The binder covers a surface of 6-carboxy-5,6,7,8-tetrahydropterin synthase from Nosocomiicoccus that is built from helices and an adjoining loop, with aromatic side chains set among polar and charged ones. The binder is a 122-residue nanobody, and residues are numbered sequentially along each chain. All structures and binding effects described here are inferred by computation, not observed in experiments.

Target sequence: MFYNYEITKEFHFSASHQLDYLPEGHQCKRLHGHNYIVKVTLGSDELNDDGFVTDFGLLKPIKVFIDENLNHRHLNDVFDFKTTSENIAKFFYEKIKNELNMDNVVEVAVSETPKTSARYRELR

Starting nanobody: QVQLQESGGGLVQPGGSLRLSCAASGFTLGLYGMSWVRQAPGEGREWVSAIRSSTGTTYYADSVKGRFTIARDNVKNTLYLLMDSLKSDDTAVYYCARNQRNDIGVDSIDIWGQGTQVTVSS

Predicted starting complex, target first:
Amino acid sequence: MFYNYEITKEFHFSASHQLDYLPEGHQCKRLHGHNYIVKVTLGSDELNDDGFVTDFGLLKPIKVFIDENLNHRHLNDVFDFKTTSENIAKFFYEKIKNELNMDNVVEVAVSETPKTSARYRELR
Amino acid sequence: QVQLQESGGGLVQPGGSLRLSCAASGFTLGLYGMSWVRQAPGEGREWVSAIRSSTGTTYYADSVKGRFTIARDNVKNTLYLLMDSLKSDDTAVYYCARNQRNDIGVDSIDIWGQGTQVTVSS
């Protein structure tokens, strides 16, 4: 299901990780780093009185979380899950929807490179 | 709303068994380390057991090793504590808890359930 209006905010951080469970010889088993981009999309069928879907400022707790816990960190020390972009996308989606109570989150996309993206969303 | 909801507590005789369940809603249980913590009347909270997300490695307090088993079902989004050979010292409110960091300690817990009472008496 699609909203009439959607807006997107990007967050950036640099972090290292490794996927220890992968077979010997796999690139991602070794310690490596990415410049992550996290894109949060919010939606609405109607605009508020100021003409917005929502105030991007409501996502400030996400910026704070990223700055305090992820940026310039080793993700394996922070997350207790397999730190694939898919799982990171799902983690942020659930945090925004259910911890920040933003029912209008449409999707979260996580990119490790400018050419690739993993997205998580739930149907309305 | 994120929520942990325990069930399965009750009254049991010494030597008996119980299975506690903890249903998680609002988050994917498999993305987090999960813990059981208990509190006896008039006492502080005592860490009981934990399970890690990525490895599934389980940990137990010395007081419960060999008697309790932590398990999870990622399909049902549910955590379990299987308690065997129960003693009167196991009487407590048992809490399900979510660990925020790659750490199994009480200091890393960010979400608590409401608790379920376990009473072991003859």

Each round mutates the parent, meaning the best design so far, and is judged against it.

## Round 1: Leu31Val

Leu31Val shortens a hydrophobic side chain in CDR1. The starting design cannot be placed reliably on the target, so the leucine has no assignable partners. When the mutation is introduced into the parent, predicted binding weakens. The variant's placement is also uncertain, and contacts cannot explain the loss.

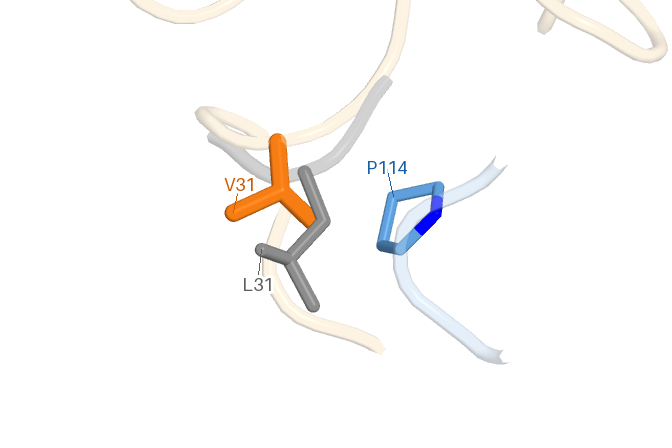
Leu31Val near target Pro114, with the parent laid onto the variant's pose, the old side chain gray, the new one orange and the target blue. In every panel, a dashed line is a polar contact in that particular model; only those that persist from model to model count as bonds in the text.

## Round 2: Asn102Tyr

Asn102Tyr replaces a small CDR3 amide, whose contacts are unknown, with an aromatic ring. The model suggests that this loosens binding. It offers no dependable geometry to show why, and asparagine stays.

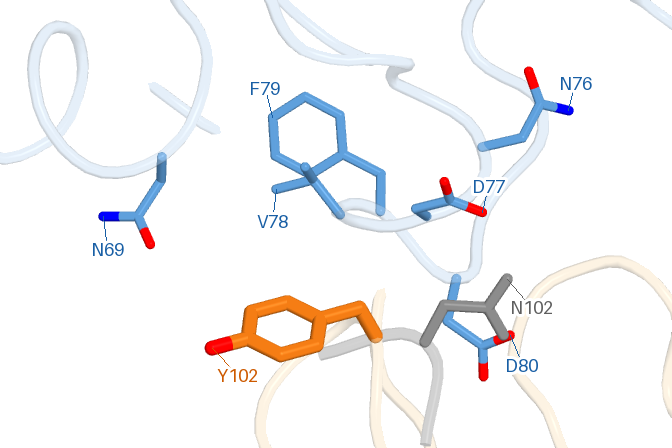
Asn102Tyr with target Asn69 and Asn76 through Asp80.

## Round 3: Leu31Ile

Leu31Ile keeps the size of the CDR1 leucine but moves its branch next to the backbone. Under this mutation, predicted binding is worse, again without a settled pose. Valine and isoleucine both branch at the beta carbon, so that shape may suit the position poorly.

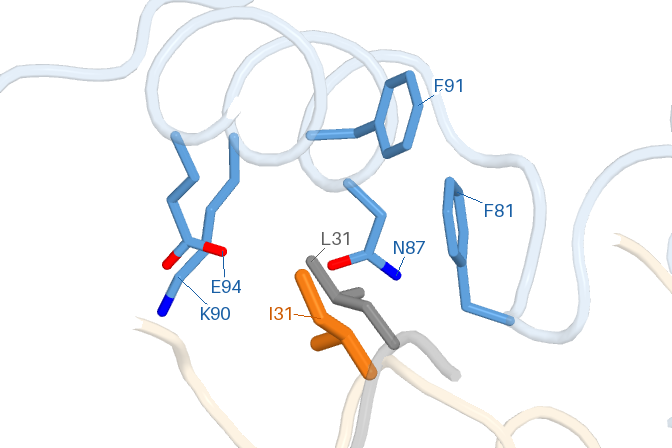
Leu31Ile among target Phe81, Asn87, Lys90, Phe91 and Glu94.

## Round 4: Phe27Tyr and Gly33His

Phe27Tyr adds a hydroxyl and Gly33His an imidazole side chain, both at CDR1 positions with no established partners. The variant's modelled grip loosens. Its placement is unresolved, and neither mutation can be blamed alone.

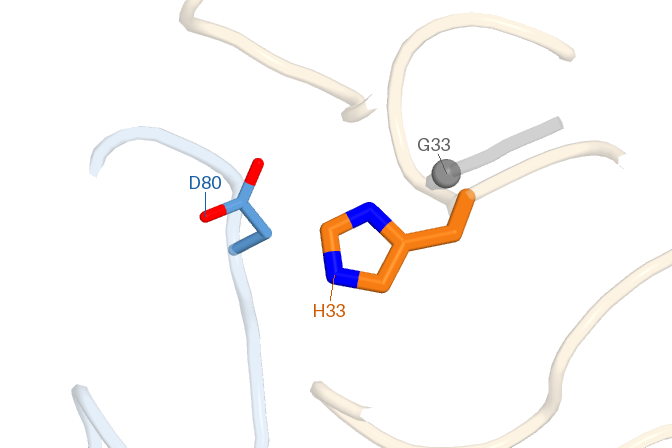
Gly33His beside target Asp80.

## Round 5: Tyr32Arg

Tyr32Arg exchanges a CDR1 ring, its contacts undefined, for a flexible, positively charged chain. Of the two designs, the parent is the better predicted binder. Losing the ring may matter, but there is no trustworthy pose to confirm it.

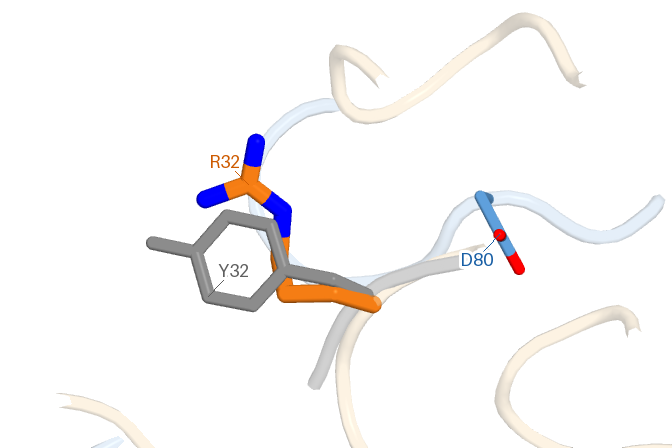
Tyr32Arg near target Asp80, with the parent laid onto the variant's pose.

## Round 6: Ser53Gly

Ser53Gly removes a CDR2 side chain whose partners are likewise unknown. With this mutation in the parent, computed binding weakens. Added loop flexibility is a possible cause, although the complex is too uncertain to tell. The starting design remains the parent.

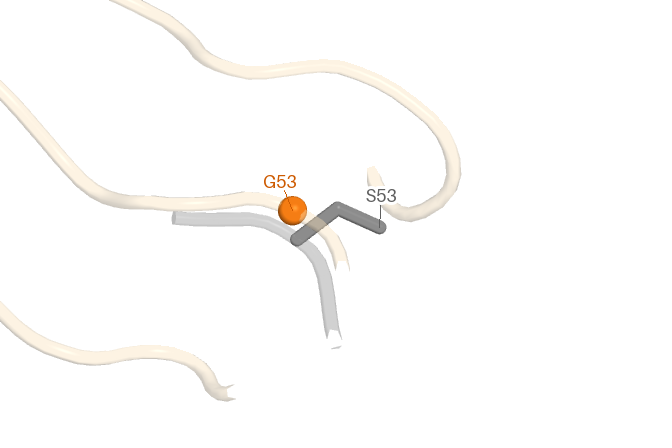
Ser53Gly, with the parent laid onto the variant's pose and no target residue near enough to draw.

## Round 7: Arg101Phe

Arg101Phe replaces a CDR3 arginine, which has no assignable contacts, with a nonpolar ring. The modelled complex suggests far tighter binding, and the variant becomes the parent.

The nanobody now takes a well-defined position, with its Phe101 resting against target Phe65, Asn69 and Val78. This largely hydrophobic patch probably rewards a ring that excludes water, whereas burying arginine's charge there would be costly.

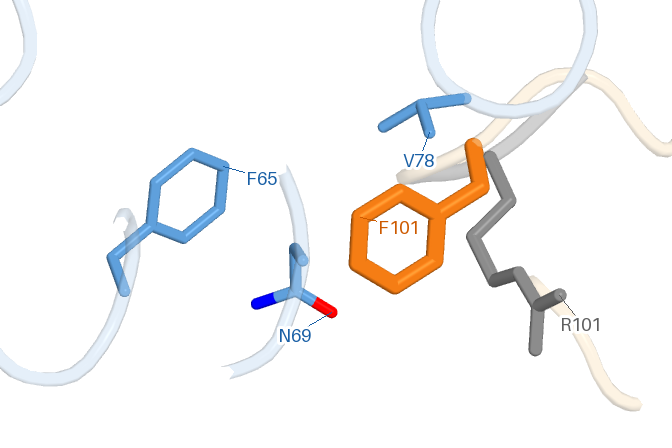
Arg101Phe with target Phe65, Asn69 and Val78.

## Round 8: Gly26Gln

Gly26Gln adds a side chain to a CDR1 residue whose backbone hydrogen-bonds to target Asn98. Under this mutation, predicted binding is about the same, and glycine stays.

The glutamine keeps that bond and leans against target Asn98, while binder Gln1 loses its backbone-to-backbone bond with the same residue. The gain and loss may cancel.

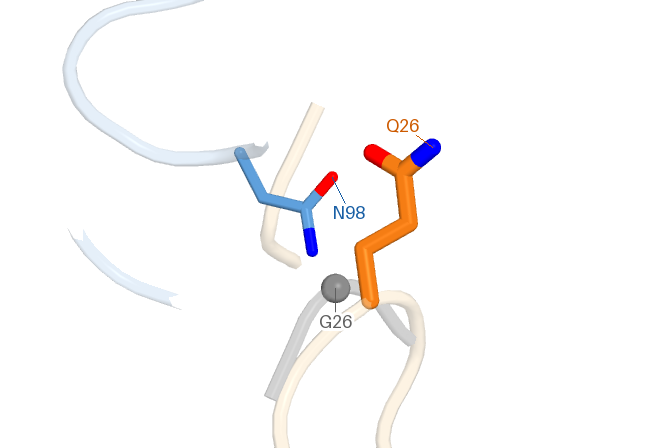
Gly26Gln beside target Asn98.

## Round 9: Tyr32Met and Arg52His

Tyr32Met replaces the CDR1 ring that lies against target Phe91, and Arg52His replaces the CDR2 arginine that forms a salt bridge with target Asp80. The predicted grip loosens sharply, and the variant no longer has a reliable pose.

Methionine lacks the flat aromatic face, and histidine is shorter than arginine and mostly neutral. Either change, or both, could be responsible.

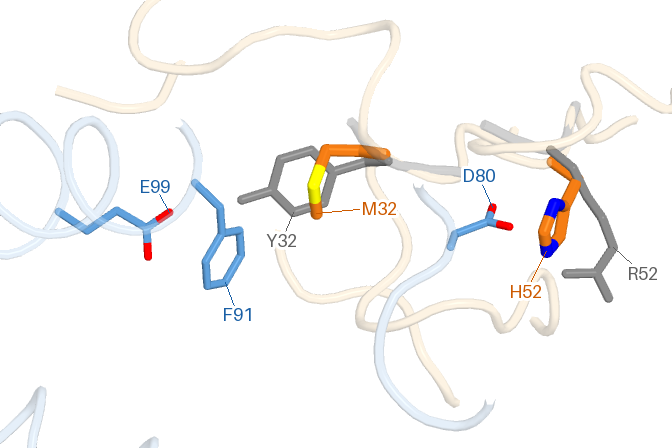
Tyr32Met and Arg52His with target Asp80, Phe91 and Glu99, the variant laid onto the parent's pose.

## Round 10: Ser53Lys

Ser53Lys lengthens a CDR2 residue that nestles against target Asp80 and Phe81 and hydrogen-bonds to that aspartate through its backbone. Of the two designs, the parent is by far the better predicted binder.

The variant cannot be placed with confidence. Lysine might seem a natural partner for aspartate, but this close-fitting position probably has no room for it.

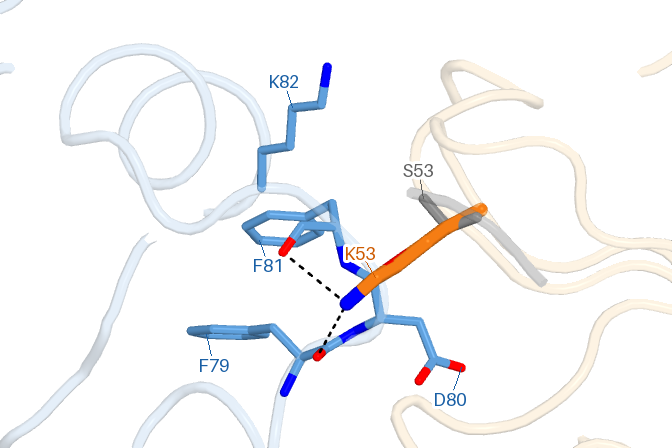
Ser53Lys with target Phe79, Asp80, Phe81 and Lys82.

## Round 11: Phe101Tyr

Phe101Tyr adds a hydroxyl to the CDR3 ring that touches target Phe65, Asn69 and Val78. When it is introduced, modelled binding weakens, so phenylalanine stays.

The tyrosine touches and hydrogen-bonds to target Asn69 but loses Phe65 and Val78, while binder Asn102 gains contact with target Asp77. The new polar bond apparently does not repay the lost hydrophobic packing.

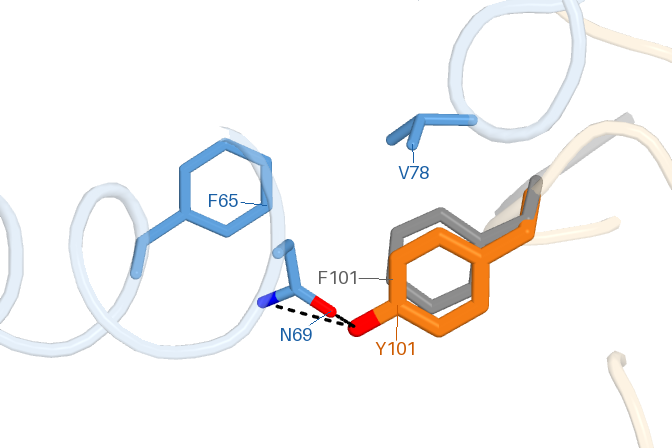
Phe101Tyr with target Phe65, Asn69 and Val78.

## Round 12: Thr28Ser and Asp103Ser

Thr28Ser trims a methyl from a CDR1 residue that hydrogen-bonds to target Lys90 and Glu94 and presses against that lysine. Asp103Ser removes a CDR3 charge with no lasting target contact. The modelled complex suggests tighter binding, and both mutations are carried forward.

Binder Ser28 keeps the hydrogen bonds but gives up the packing. In CDR2, the Ser53 side chain now bonds to the backbone of target Asp80. Binder Ser54 trades its hydroxyl's bond to that backbone for bonds to the aspartate's side chain, and loses touch with target Lys82. The binder's Arg52 salt bridge also lapses. The rearranged network may help, but neither mutation can be credited alone.

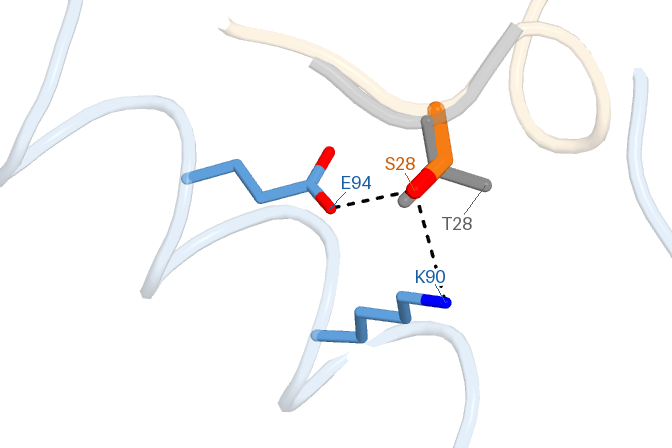
Thr28Ser with target Lys90 and Glu94.

## Round 13: Asn102Ala

Asn102Ala shrinks a CDR3 residue that hydrogen-bonds to the backbone of target Asn76, pairs backbone to backbone with Val78, and touches Phe79 and Asp80. Under this mutation, predicted binding is better, and the variant becomes the parent.

The alanine keeps the backbone pairing and sits against target Asp77 and Asp80, and binder Arg52 regains its salt bridge to the latter. A small residue may let the loops settle together, which would also fit tyrosine's poorer showing in round 2.

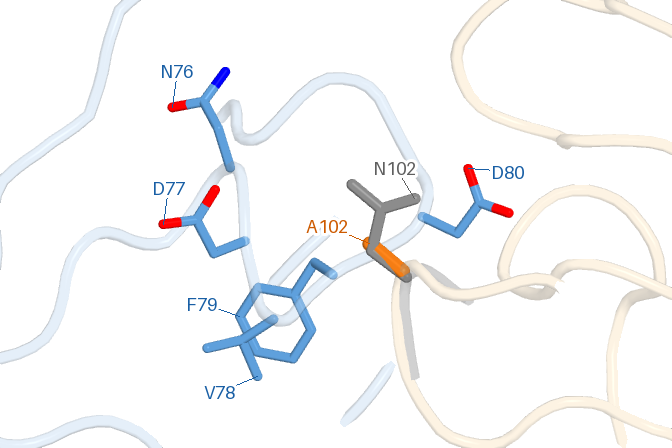
Asn102Ala alongside target Asn76 through Asp80.

## Round 14: Ser54Arg

Ser54Arg puts a positive charge in CDR2, where serine touches target Asp80 and Phe81 and bonds to the aspartate through both backbone and hydroxyl. The modelled grip neither tightens nor loosens appreciably, and serine stays.

The arginine preserves the backbone bonds, forms a salt bridge with target Asp20 and reaches Lys82. These additions may only offset the lost hydroxyl and the cost of ordering a long side chain.

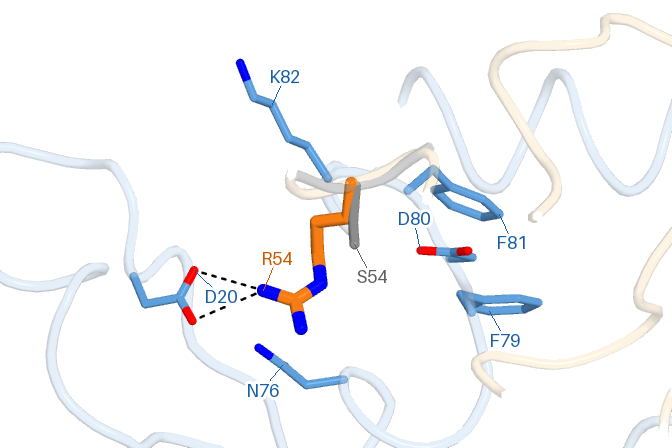
Ser54Arg with target Asp20, Asn76 and Phe79 through Lys82.

## Round 15: Ser28Arg

Ser28Arg replaces the CDR1 hydroxyl that hydrogen-bonds to target Lys90 and Glu94. Of the two designs, the parent is expected to bind far better.

The arginine keeps the backbone bond to target Glu94 but loses the side-chain bonds and lies against the like-charged Lys90. Binder Ser54 also loses part of its hold on target Asp80. Repulsion and bulk probably disturb the interface beyond the mutated position.

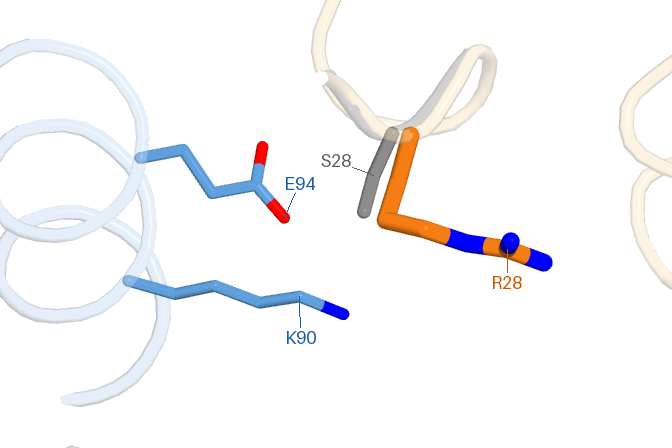
Ser28Arg with target Lys90 and Glu94.

## Round 16: Ser54Glu

Ser54Glu puts a negative charge at the CDR2 position that contacts target Asp80 and Phe81. When it is introduced, predicted binding is essentially unchanged, and the parent is kept.

The glutamate rests against target Phe81 and Lys82 and retains the backbone bonds to Asp80 despite their like charges. Since either charge is tolerated, this position probably works mainly through its backbone.

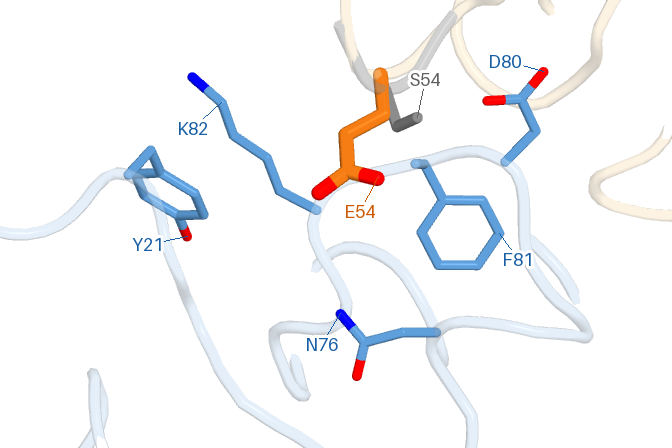
Ser54Glu with target Tyr21, Asn76, Asp80, Phe81 and Lys82.

## Round 17: Tyr32Asp

Tyr32Asp substitutes a short acid for the CDR1 ring that meets target Phe91. The model suggests much looser binding, so tyrosine stays.

No dependable pose remains. A carboxylate is presumably a poor substitute for aromatic packing, and every variant tested without this ring fares worse in the predictions.

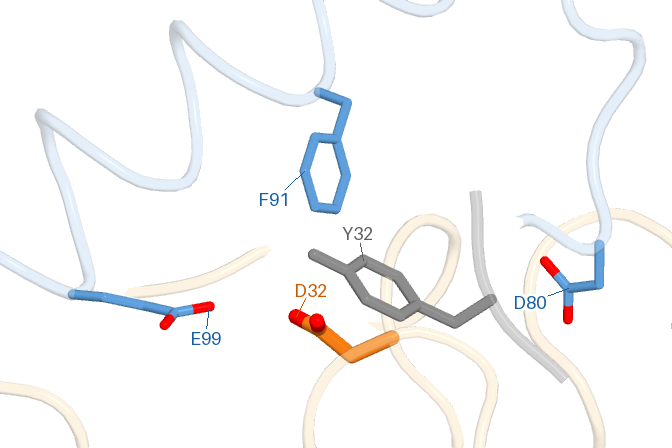
Tyr32Asp with target Asp80, Phe91 and Glu99.

## The best design and what the target favors

The best design carries Thr28Ser, Arg101Phe, Asn102Ala and Asp103Ser. Its interface is modelled with confidence, and it is predicted to bind far better than the start.

Final nanobody: QVQLQESGGGLVQPGGSLRLSCAASGFSLGLYGMSWVRQAPGEGREWVSAIRSSTGTTYYADSVKGRFTIARDNVKNTLYLLMDSLKSDDTAVYYCARNQFASIGVDSIDIWGQGTQVTVSS

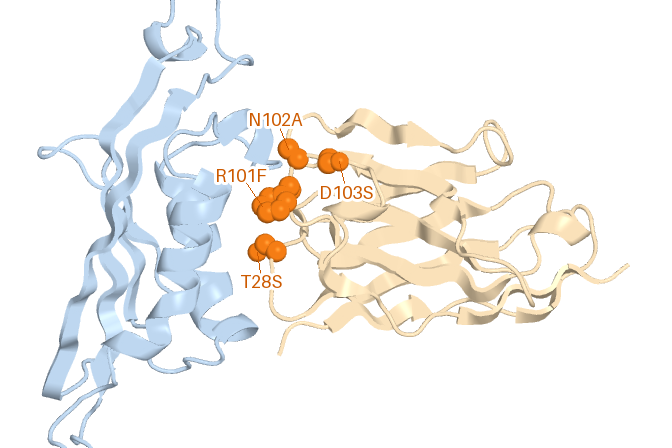
The whole final complex, with the target pale blue, the binder pale orange and side chains that differ from the start as orange spheres.

Above all, the predictions favor a nonpolar ring at binder position 101, against target Phe65, Asn69 and Val78. They also favor keeping binder Leu31, which fits among target Phe81, Asn87, Lys90 and Phe91, and binder Tyr32, which shares target Phe91.

Around these hydrophobic contacts, small side chains do best: serine at binder position 28 to bridge target Lys90 and Glu94, though threonine makes the same bonds, and serine at 53 and alanine at 102 to lie close to target Asp80. That aspartate is a polar hub, also engaging binder Gly33, Arg52 and Ser54. Binder Val2, Gly26 and Arg98 complete the interface at target Asn98 and Glu99.

Binder positions 26 and 54, both attached through the backbone, tolerate the larger residues tried. The predictions argue against a charge or hydroxyl at binder position 101, beta branching at 31, loss of the ring at 32, and long, positively charged side chains at 28 or 53.